Side-chain changes in a nanobody against Xenorhabdus VapA

The target is virulence associated protein VapA from Xenorhabdus.

Target sequence: MKKSLSTESESSLLVGKGLKIIESLSEETADRLKHKTTDDSITKLSESNTHIYYEATLSLVSYFFYYTCTLDVQGAKTFYGKAGGIGSVGKGKFSGEFFFGTNDINLIYQKATFFVAMITPLTISMAFLDPPIDKLAQFNGSGLGTISATITGAGYWE

Starting nanobody, numbered sequentially rather than by an antibody scheme: EVQLVESGGGVVQPGGSLRLSCAASGFLLSITNMYWYRQAAGIERELIAAIVLFGIIQYVDSVKGRFTISRDNSENTMYLQMNSLRAEDTGLYYCATMRFPSLRDVEFYWGQGTLVTVSS

The two are predicted to dock like this:
Amino acid sequence: MKKSLSTESESSLLVGKGLKIIESLSEETADRLKHKTTDDSITKLSESNTHIYYEATLSLVSYFFYYTCTLDVQGAKTFYGKAGGIGSVGKGKFSGEFFFGTNDINLIYQKATFFVAMITPLTISMAFLDPPIDKLAQFNGSGLGTISATITGAGYWE
Amino acid sequence: EVQLVESGGGVVQPGGSLRLSCAASGFLLSITNMYWYRQAAGIERELIAAIVLFGIIQYVDSVKGRFTISRDNSENTMYLQMNSLRAEDTGLYYCATMRFPSLRDVEFYWGQGTLVTVSS
């Protein structure tokens, strides 16, 4: 049985033709989640003594088992994320710092596309990963919301 | 084709145990968020447990300490070990997946369910 969380227009657009695009992208996602990073040019957060910091604001919405977020990084691209987990329905807004090791930020945009976030009504700790467990960047924020959860997901920078 | 097939349901006495299986095909369950839901008659499905990306395991309070979720990636199968079963655990148990077919999209799939009856 198949059910997409996309809008109803996705099903009308996608019935035979969209499925091959989705399958192709799913295989790419699978590849990235299974393989160790082989790119030695990127510095993991734990391996850097020096960090580059940006001010950032995260907006988070919980639909119970499905979550969307937007991380607006001042002077950089915006991260758009989707995640799953068990938590409360609601929303949150958190301001703080996004930081990473001494890398070209374009490598962060390319590789820091998976995340784990620990959320309380007052705080968030959000790790950005290059699969499966290479932590490349972090957002720590404080603010106000109604969500308490640990969530995991993926997204992109634009 | 994405498929989820639940099995292992049956009739047990209160205090008994069952182990449910969710066999996945058409995708690797290790790269998705996986869920167990249940549905009692006349009620909407309720989420009970999840094993999400990076192996993070979560439970709702009503099953915490009694149910254990696990997976075997080599068999592409998720499990729910249910202990100390109660009459209110009776229902149709579904596994579900939240897949990331791209970094921009998410898809959600359900199995057909397996029936658990705890006879009082």
């Amino acid at each position: 049985m198949k059910k997409s969380l996309s809008t109803e227009s996705e099903s009308s657009l996608l019935v035979g033709k969209g499925l091959k695009i989705i399958e192709s992208l799913s295989e790419e996602t699978a590849d990235r989640l299974k393989h160790k990073t082989t790119d030695d040019s990127i510095t993991k957060l734990s391996e850097s003594n020096t960090h580059i910091y940006y001010e950032a604001t995260l907006s988070l919405v919980s639909y119970f088992f499905y979550y969307t977020c937007t991380l607006d990084v001042q002077g950089a691209k915006t991260f758009y994320g989707k995640a799953g987990g068990i938590g409360s329905v609601g929303k949150g807004k958190f301001s703080g710092e996004f930081f990473f090791g001494t890398n070209d930020i374009n490598l962060i945009y390319q590789k820091a596309t998976f995340f784990v976030a620990m959320i309380t009504p007052l705080t968030i700790s959000m790790a950005f990963l290059d699969p499966p467990i290479d932590k490349l960047a972090q957002f720590n924020g404080s603010g106000l919301g109604t969500i308490s959860a640990t969530i995991t997901g993926a997204g992109y920078w634009e | 084709e994405v498929q989820l097939v639940e099995s292992g349901g049956g009739v047990v006495q209160p205090g008994g145990s069952l182990r449910l299986s969710c066999a996945a095909s058409g995708f690797l369950l290790s790269i998705t968020n996986m869920y167990w839901y249940r549905q009692a008659a006349g009620i909407e499905r309720e989420l009970i447990a999840a094993i999400v990306l990076f192996g993070i395991i979560q439970y709702v309070d009503s099953v915490k300490g009694r149910f254990t979720i696990s997976r075997d990636n080599s068999e592409n199968t998720m499990y729910l070990q249910m202990n100390s079963l109660r009459a209110e655990d009776t229902g149709l148990y579904y596994c579900a997946t939240m897949r990331f077919p791209s970094l921009r999209d998410v898809e959600f799939y359900w199995g057909q369910g397996t029936l658990v009856t705890v006879s009082s």

Every structure and every shift in binding described here is a computer prediction, with nothing measured in the lab.

The first mutant carries I31L in CDR1, and it is predicted to boost binding. The isoleucine has no lasting contact with VapA, whereas the leucine rests against target L19. Leucine branches farther from the backbone, which may help it reach this hydrophobic neighbour. The nanobody also shifts, and its I56 leaves target V116, so the new contact may not be the whole explanation. This mutant becomes the running best.

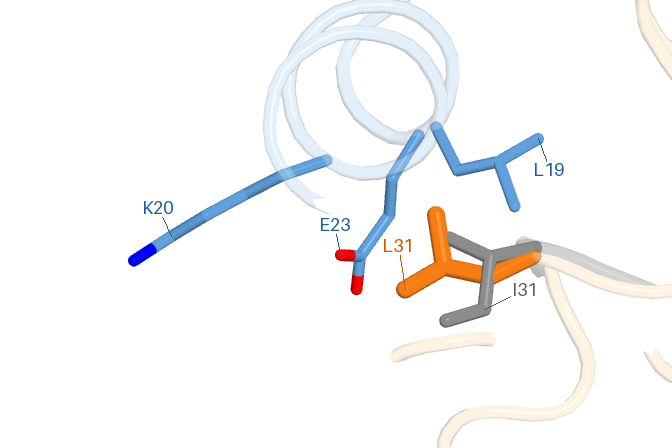
I31L near target L19, K20 and E23, with the old side chain in gray, the new one in orange and target residues in blue. Here and below, any dashes link polar atoms that lie close in one sampled model; the description keeps to bonds found in a majority of the models.

R104S, in CDR3, is predicted to diminish binding sharply. The arginine forms a salt bridge with target E158, lies against target Y156 and hydrogen bonds through its backbone to target K82. Serine is short and uncharged, so it probably cannot replace either side-chain interaction, though the model finds no reliable placement for this mutant. The running best keeps R104.

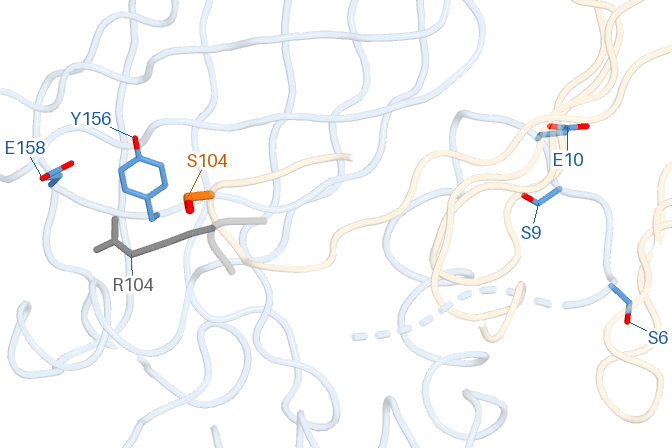
R104S with target Y156 and E158, along with S6, S9 and E10.

Also in CDR3, V106M is predicted to diminish binding by a wide margin. Methionine touches the same target residues as valine, Y66 and K82, but the nanobody moves. Binder Y35 loses its hydrogen bond to the backbone of target F65, and binder L53 loses both its backbone hydrogen bond to target T152 and its contact with G153. The longer side chain seems to keep its own partners at the expense of others. Valine stays.

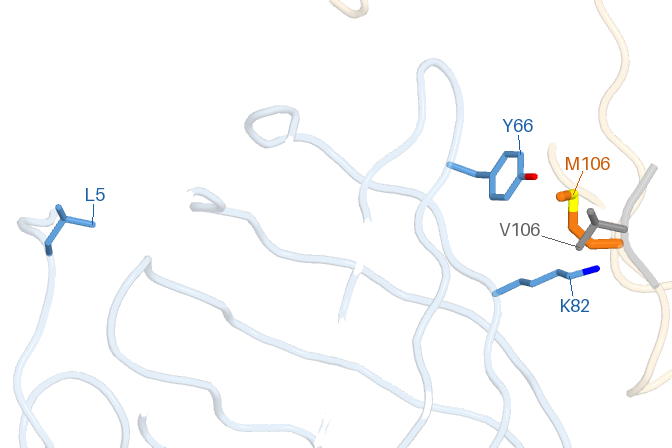
V106M beside target L5, Y66 and K82.

The CDR3 change L103Y is predicted to diminish binding. Leucine sits against target T113 and F114, while tyrosine keeps T113 and trades F114 for Y156. As the nanobody resettles, CDR2 picks up contacts with target G18, I22 and F114, but binder L53 leaves target G153 and binder W110 leaves target F65. The bulkier, more polar ring may suit this spot less well, and the change is dropped.

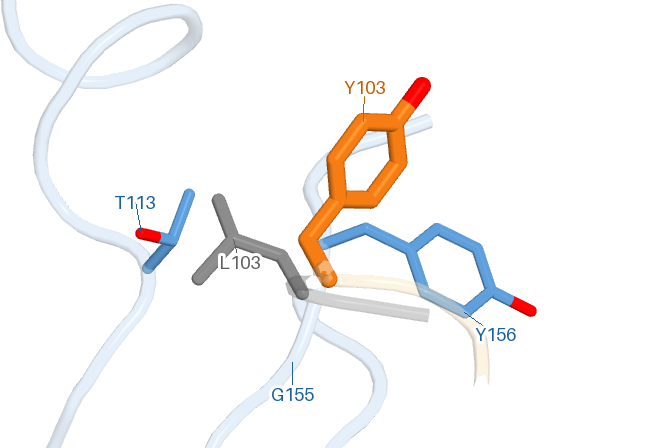
L103Y with target T113, G155 and Y156.

Next comes M34A in CDR1, which is predicted to boost binding. Neither methionine nor alanine touches VapA consistently, so the contacts do not explain the gain. The position lies between binder N33 and Y35, both of which hydrogen bond to the target, and an indirect effect on them is possible. The running best now carries I31L and M34A.

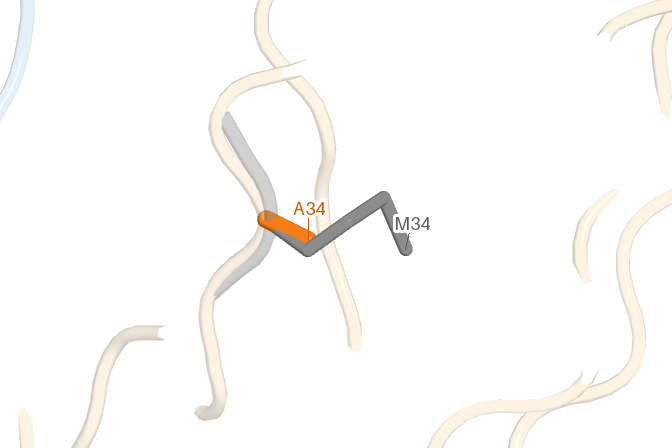
M34A, with no target residue close enough to be drawn.

Back in CDR3, L103A is predicted to diminish binding. Alanine gives up leucine's contacts with target T113 and F114 and only grazes G155 and Y156. Binder R104 also loses its backbone hydrogen bond to target K82, and binder V106 parts from target Y66, although CDR2 gains contacts with target I22 and I133. Both alanine and tyrosine lose target F114, which suggests that leucine has a useful shape for reaching it. L103 is retained.

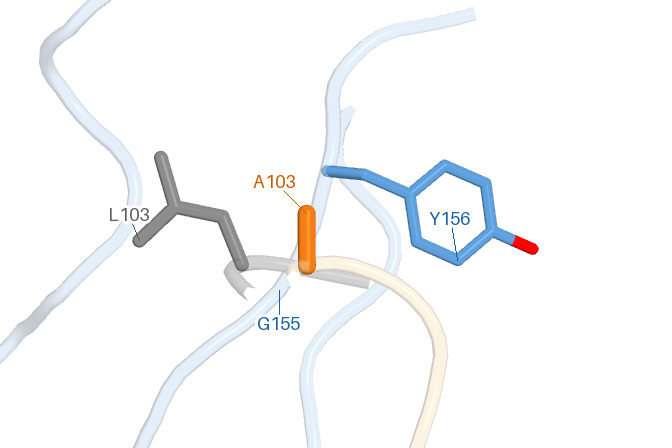
L103A near target G155 and Y156.

Together, N33L in CDR1 and R104D in CDR3 are predicted to diminish binding greatly. In the running best, N33 touches target G84 and hydrogen bonds to both the backbone and side chain of T152, while binder R104 pairs with target E158. A leucine side chain cannot form those hydrogen bonds, and aspartate would bring a negative charge toward E158. Either could be costly, but the mutant has no dependable modelled arrangement and the effects cannot be separated. Neither change is kept.

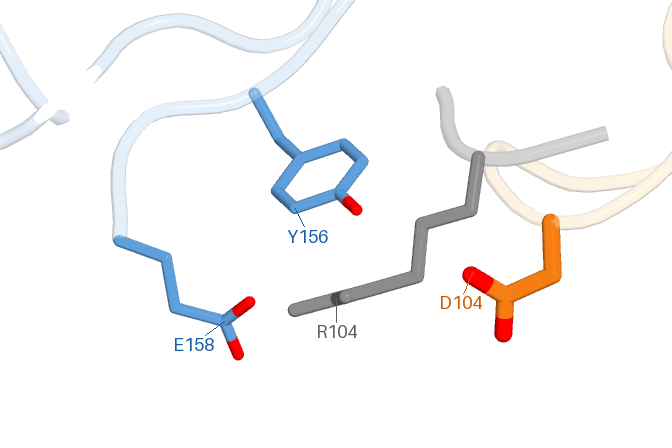
R104D laid onto the running best's pose, beside target Y156 and E158.

Combining L53H in CDR2 with M98G in CDR3 is predicted to diminish binding steeply. Binder L53 lies on target T152 and G153, with a backbone hydrogen bond to T152, and binder M98 covers target Y66 and A83. Histidine is more polar than leucine, while glycine removes a side chain and may loosen the loop. Lost hydrophobic packing is a plausible cause, but the model cannot place this mutant with confidence, and neither change is tested alone. The running best stands.

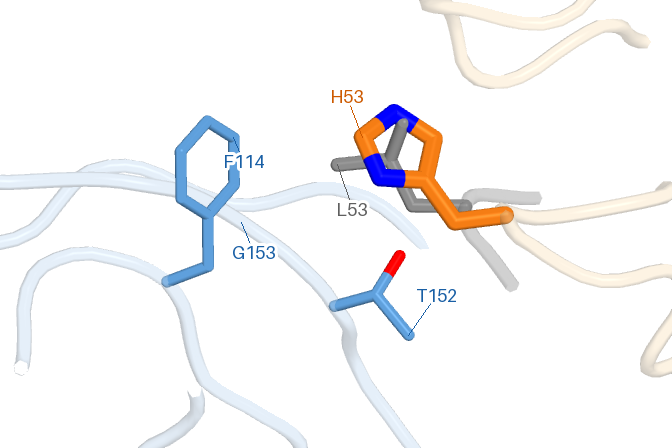
L53H laid onto the running best's pose, with target F114, T152 and G153.

F54M, in CDR2, is predicted to diminish binding substantially. The phenylalanine spans target F114, V116, L129 and T152, and methionine holds on to only L129. In the shifted complex, binder Y37 reaches target F65, but binder N33 loses its hydrogen bond to the side chain of target T152. This largely hydrophobic patch appears to suit a broad, rigid ring better than a flexible chain, so F54 remains.

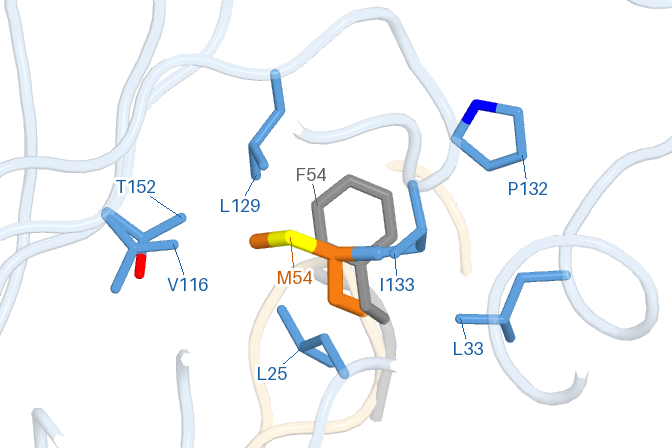
F54M among target residues including V116, L129, P132, I133 and T152.

A mutant pairing I56V in CDR2 with L103Y in CDR3 is predicted to diminish binding severely. Isoleucine contacts target V116 and T150, whereas the shorter valine only brushes T150 and T152. The tyrosine keeps target T113 but again loses F114, and binder Y37 meets target F65 as the nanobody moves. L103Y alone carries a smaller penalty, hinting that valine adds to it, though that comparison comes from a design without M34A. Both changes are set aside.

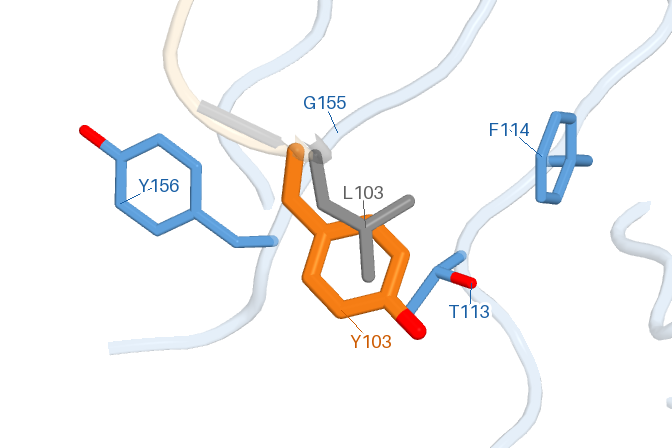
L103Y in the paired mutant, with target T113, F114, G155 and Y156.

Pairing L31N in CDR1 with V52L in CDR2 is predicted to boost binding. Valine touches only target T152, while leucine, with a shift in pose, also covers G84 and G85. Glycines leave their backbone exposed, and a somewhat longer aliphatic chain can lie across it. By this stage binder L31 has no persistent target contact, and asparagine makes none either. The contacts point toward V52L, but no mutant isolates it. Both changes join M34A in the running best.

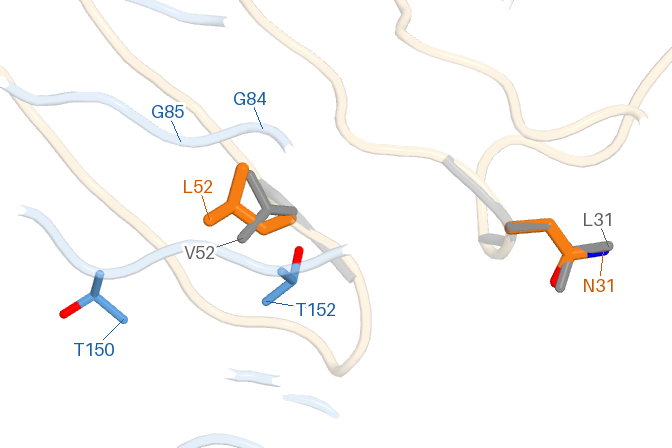
V52L and L31N, with target G84, G85, T150 and T152.

F108W in CDR3 is predicted to leave binding about the same. Either ring lies against target F65 and Y66, and the pose adjusts so that binder M98 also touches target K82. This aromatic patch seems to accept the larger ring without rewarding it. The running best keeps phenylalanine.

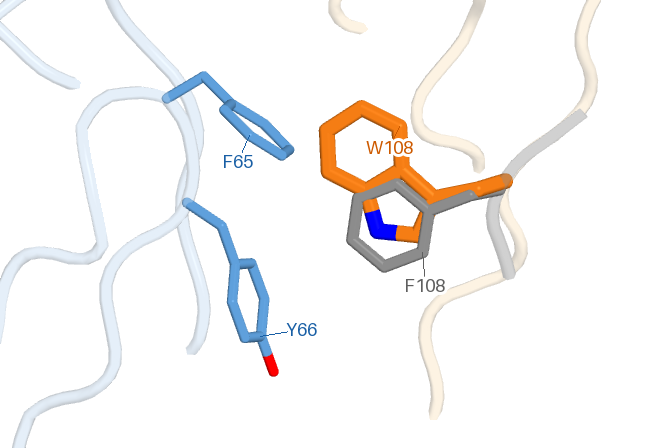
F108W beside target F65 and Y66.

In CDR2, G55I is predicted to diminish binding strongly. Glycine only skims L14 and V15 on a target helix, and isoleucine makes firmer contact with V15. However, the nanobody shifts: its Y35 loses the hydrogen bonds to the backbone of target F65 and G85, and its L47 leaves target F64. A branched side chain may crowd the helix or disfavor a loop shape that glycine allows. G55 stays.

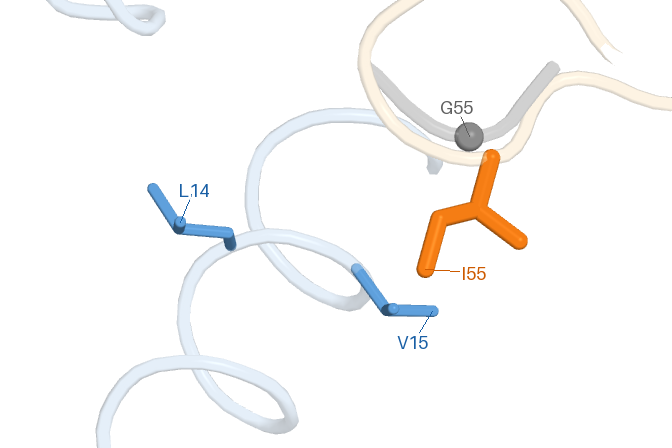
G55I next to target L14 and V15.

The CDR2 change L52F is predicted to diminish binding by a large amount. Leucine covers target G84, G85 and T152, and phenylalanine exchanges G84 for I86. Binder Y37 gains target F65, but binder Y35 loses its hydrogen bond to the backbone of target G85, and binder V60 loses target I86. Taken with the valine and leucine designs, this suggests that there is room for a medium side chain, while a ring displaces its neighbours. Leucine is kept.

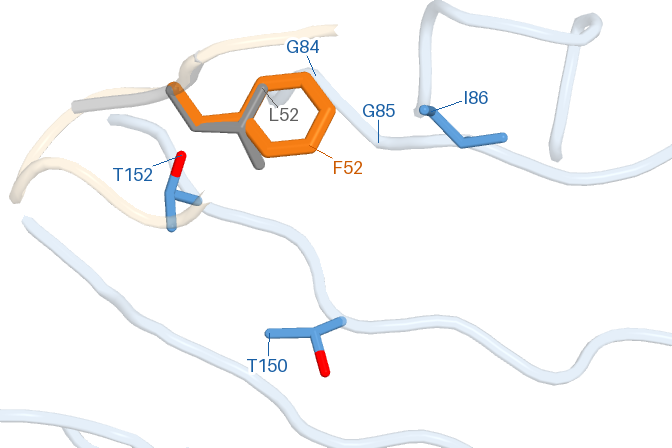
L52F with target G84, G85, I86, T150 and T152.

With D105E in CDR3, predicted binding is essentially unchanged. Aspartate makes only glancing contact with target K82, and glutamate has no regular partner, although binder Y37 reaches target F65 in the adjusted pose. Neither acid appears to contribute much directly, and the running best retains D105.

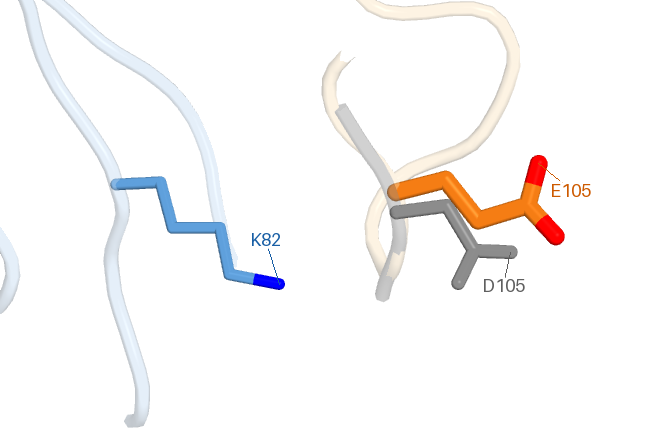
D105E near target K82.

The best design overall differs from the start by I31N, M34A and V52L. Together these changes are predicted to boost binding greatly, and the interface is modelled with confidence.

Final nanobody sequence: EVQLVESGGGVVQPGGSLRLSCAASGFLLSNTNAYWYRQAAGIERELIAAILLFGIIQYVDSVKGRFTISRDNSENTMYLQMNSLRAEDTGLYYCATMRFPSLRDVEFYWGQGTLVTVSS

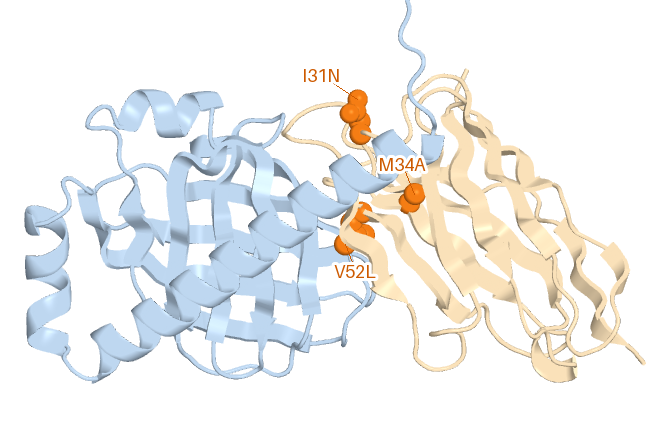
The final complex, with VapA in pale blue, the nanobody in pale orange and the side chains of N31, A34 and L52 as orange spheres.

The predictions favor a binder that combines hydrogen bonds to VapA's exposed backbone with closely fitted hydrophobic packing. The polar anchors are binder N33 at target T152, binder Y35 at the backbone of target F65 and G85, and binder Q58 at the backbone of target I86 and T150, although Y35 and Q58 are never varied here. At binder position 104, the model favors a long, positive arginine that can lie along target Y156 and pair with E158.

For packing, the predictions favor an aromatic ring at binder 54 over target F114, V116 and L129, and accept either phenylalanine or tryptophan at binder 108 against target F65 and Y66. The preferred design fills the rest with aliphatic side chains: leucines at 52, 53 and 103, isoleucine at 56, methionine at 98 and a compact valine at 106. It also has glycine at 55 and, away from direct contact, alanine at 34.

The predictions argue against removing the arginine at 104, replacing the ring at 54 with a flexible chain, making 103 much smaller or larger, or adding further bulk at 52, 55 or 106. A larger side chain at those last three positions can keep or even gain local contacts, yet each such mutant costs binder Y35 hydrogen bonding to VapA's backbone and is predicted to bind far more weakly.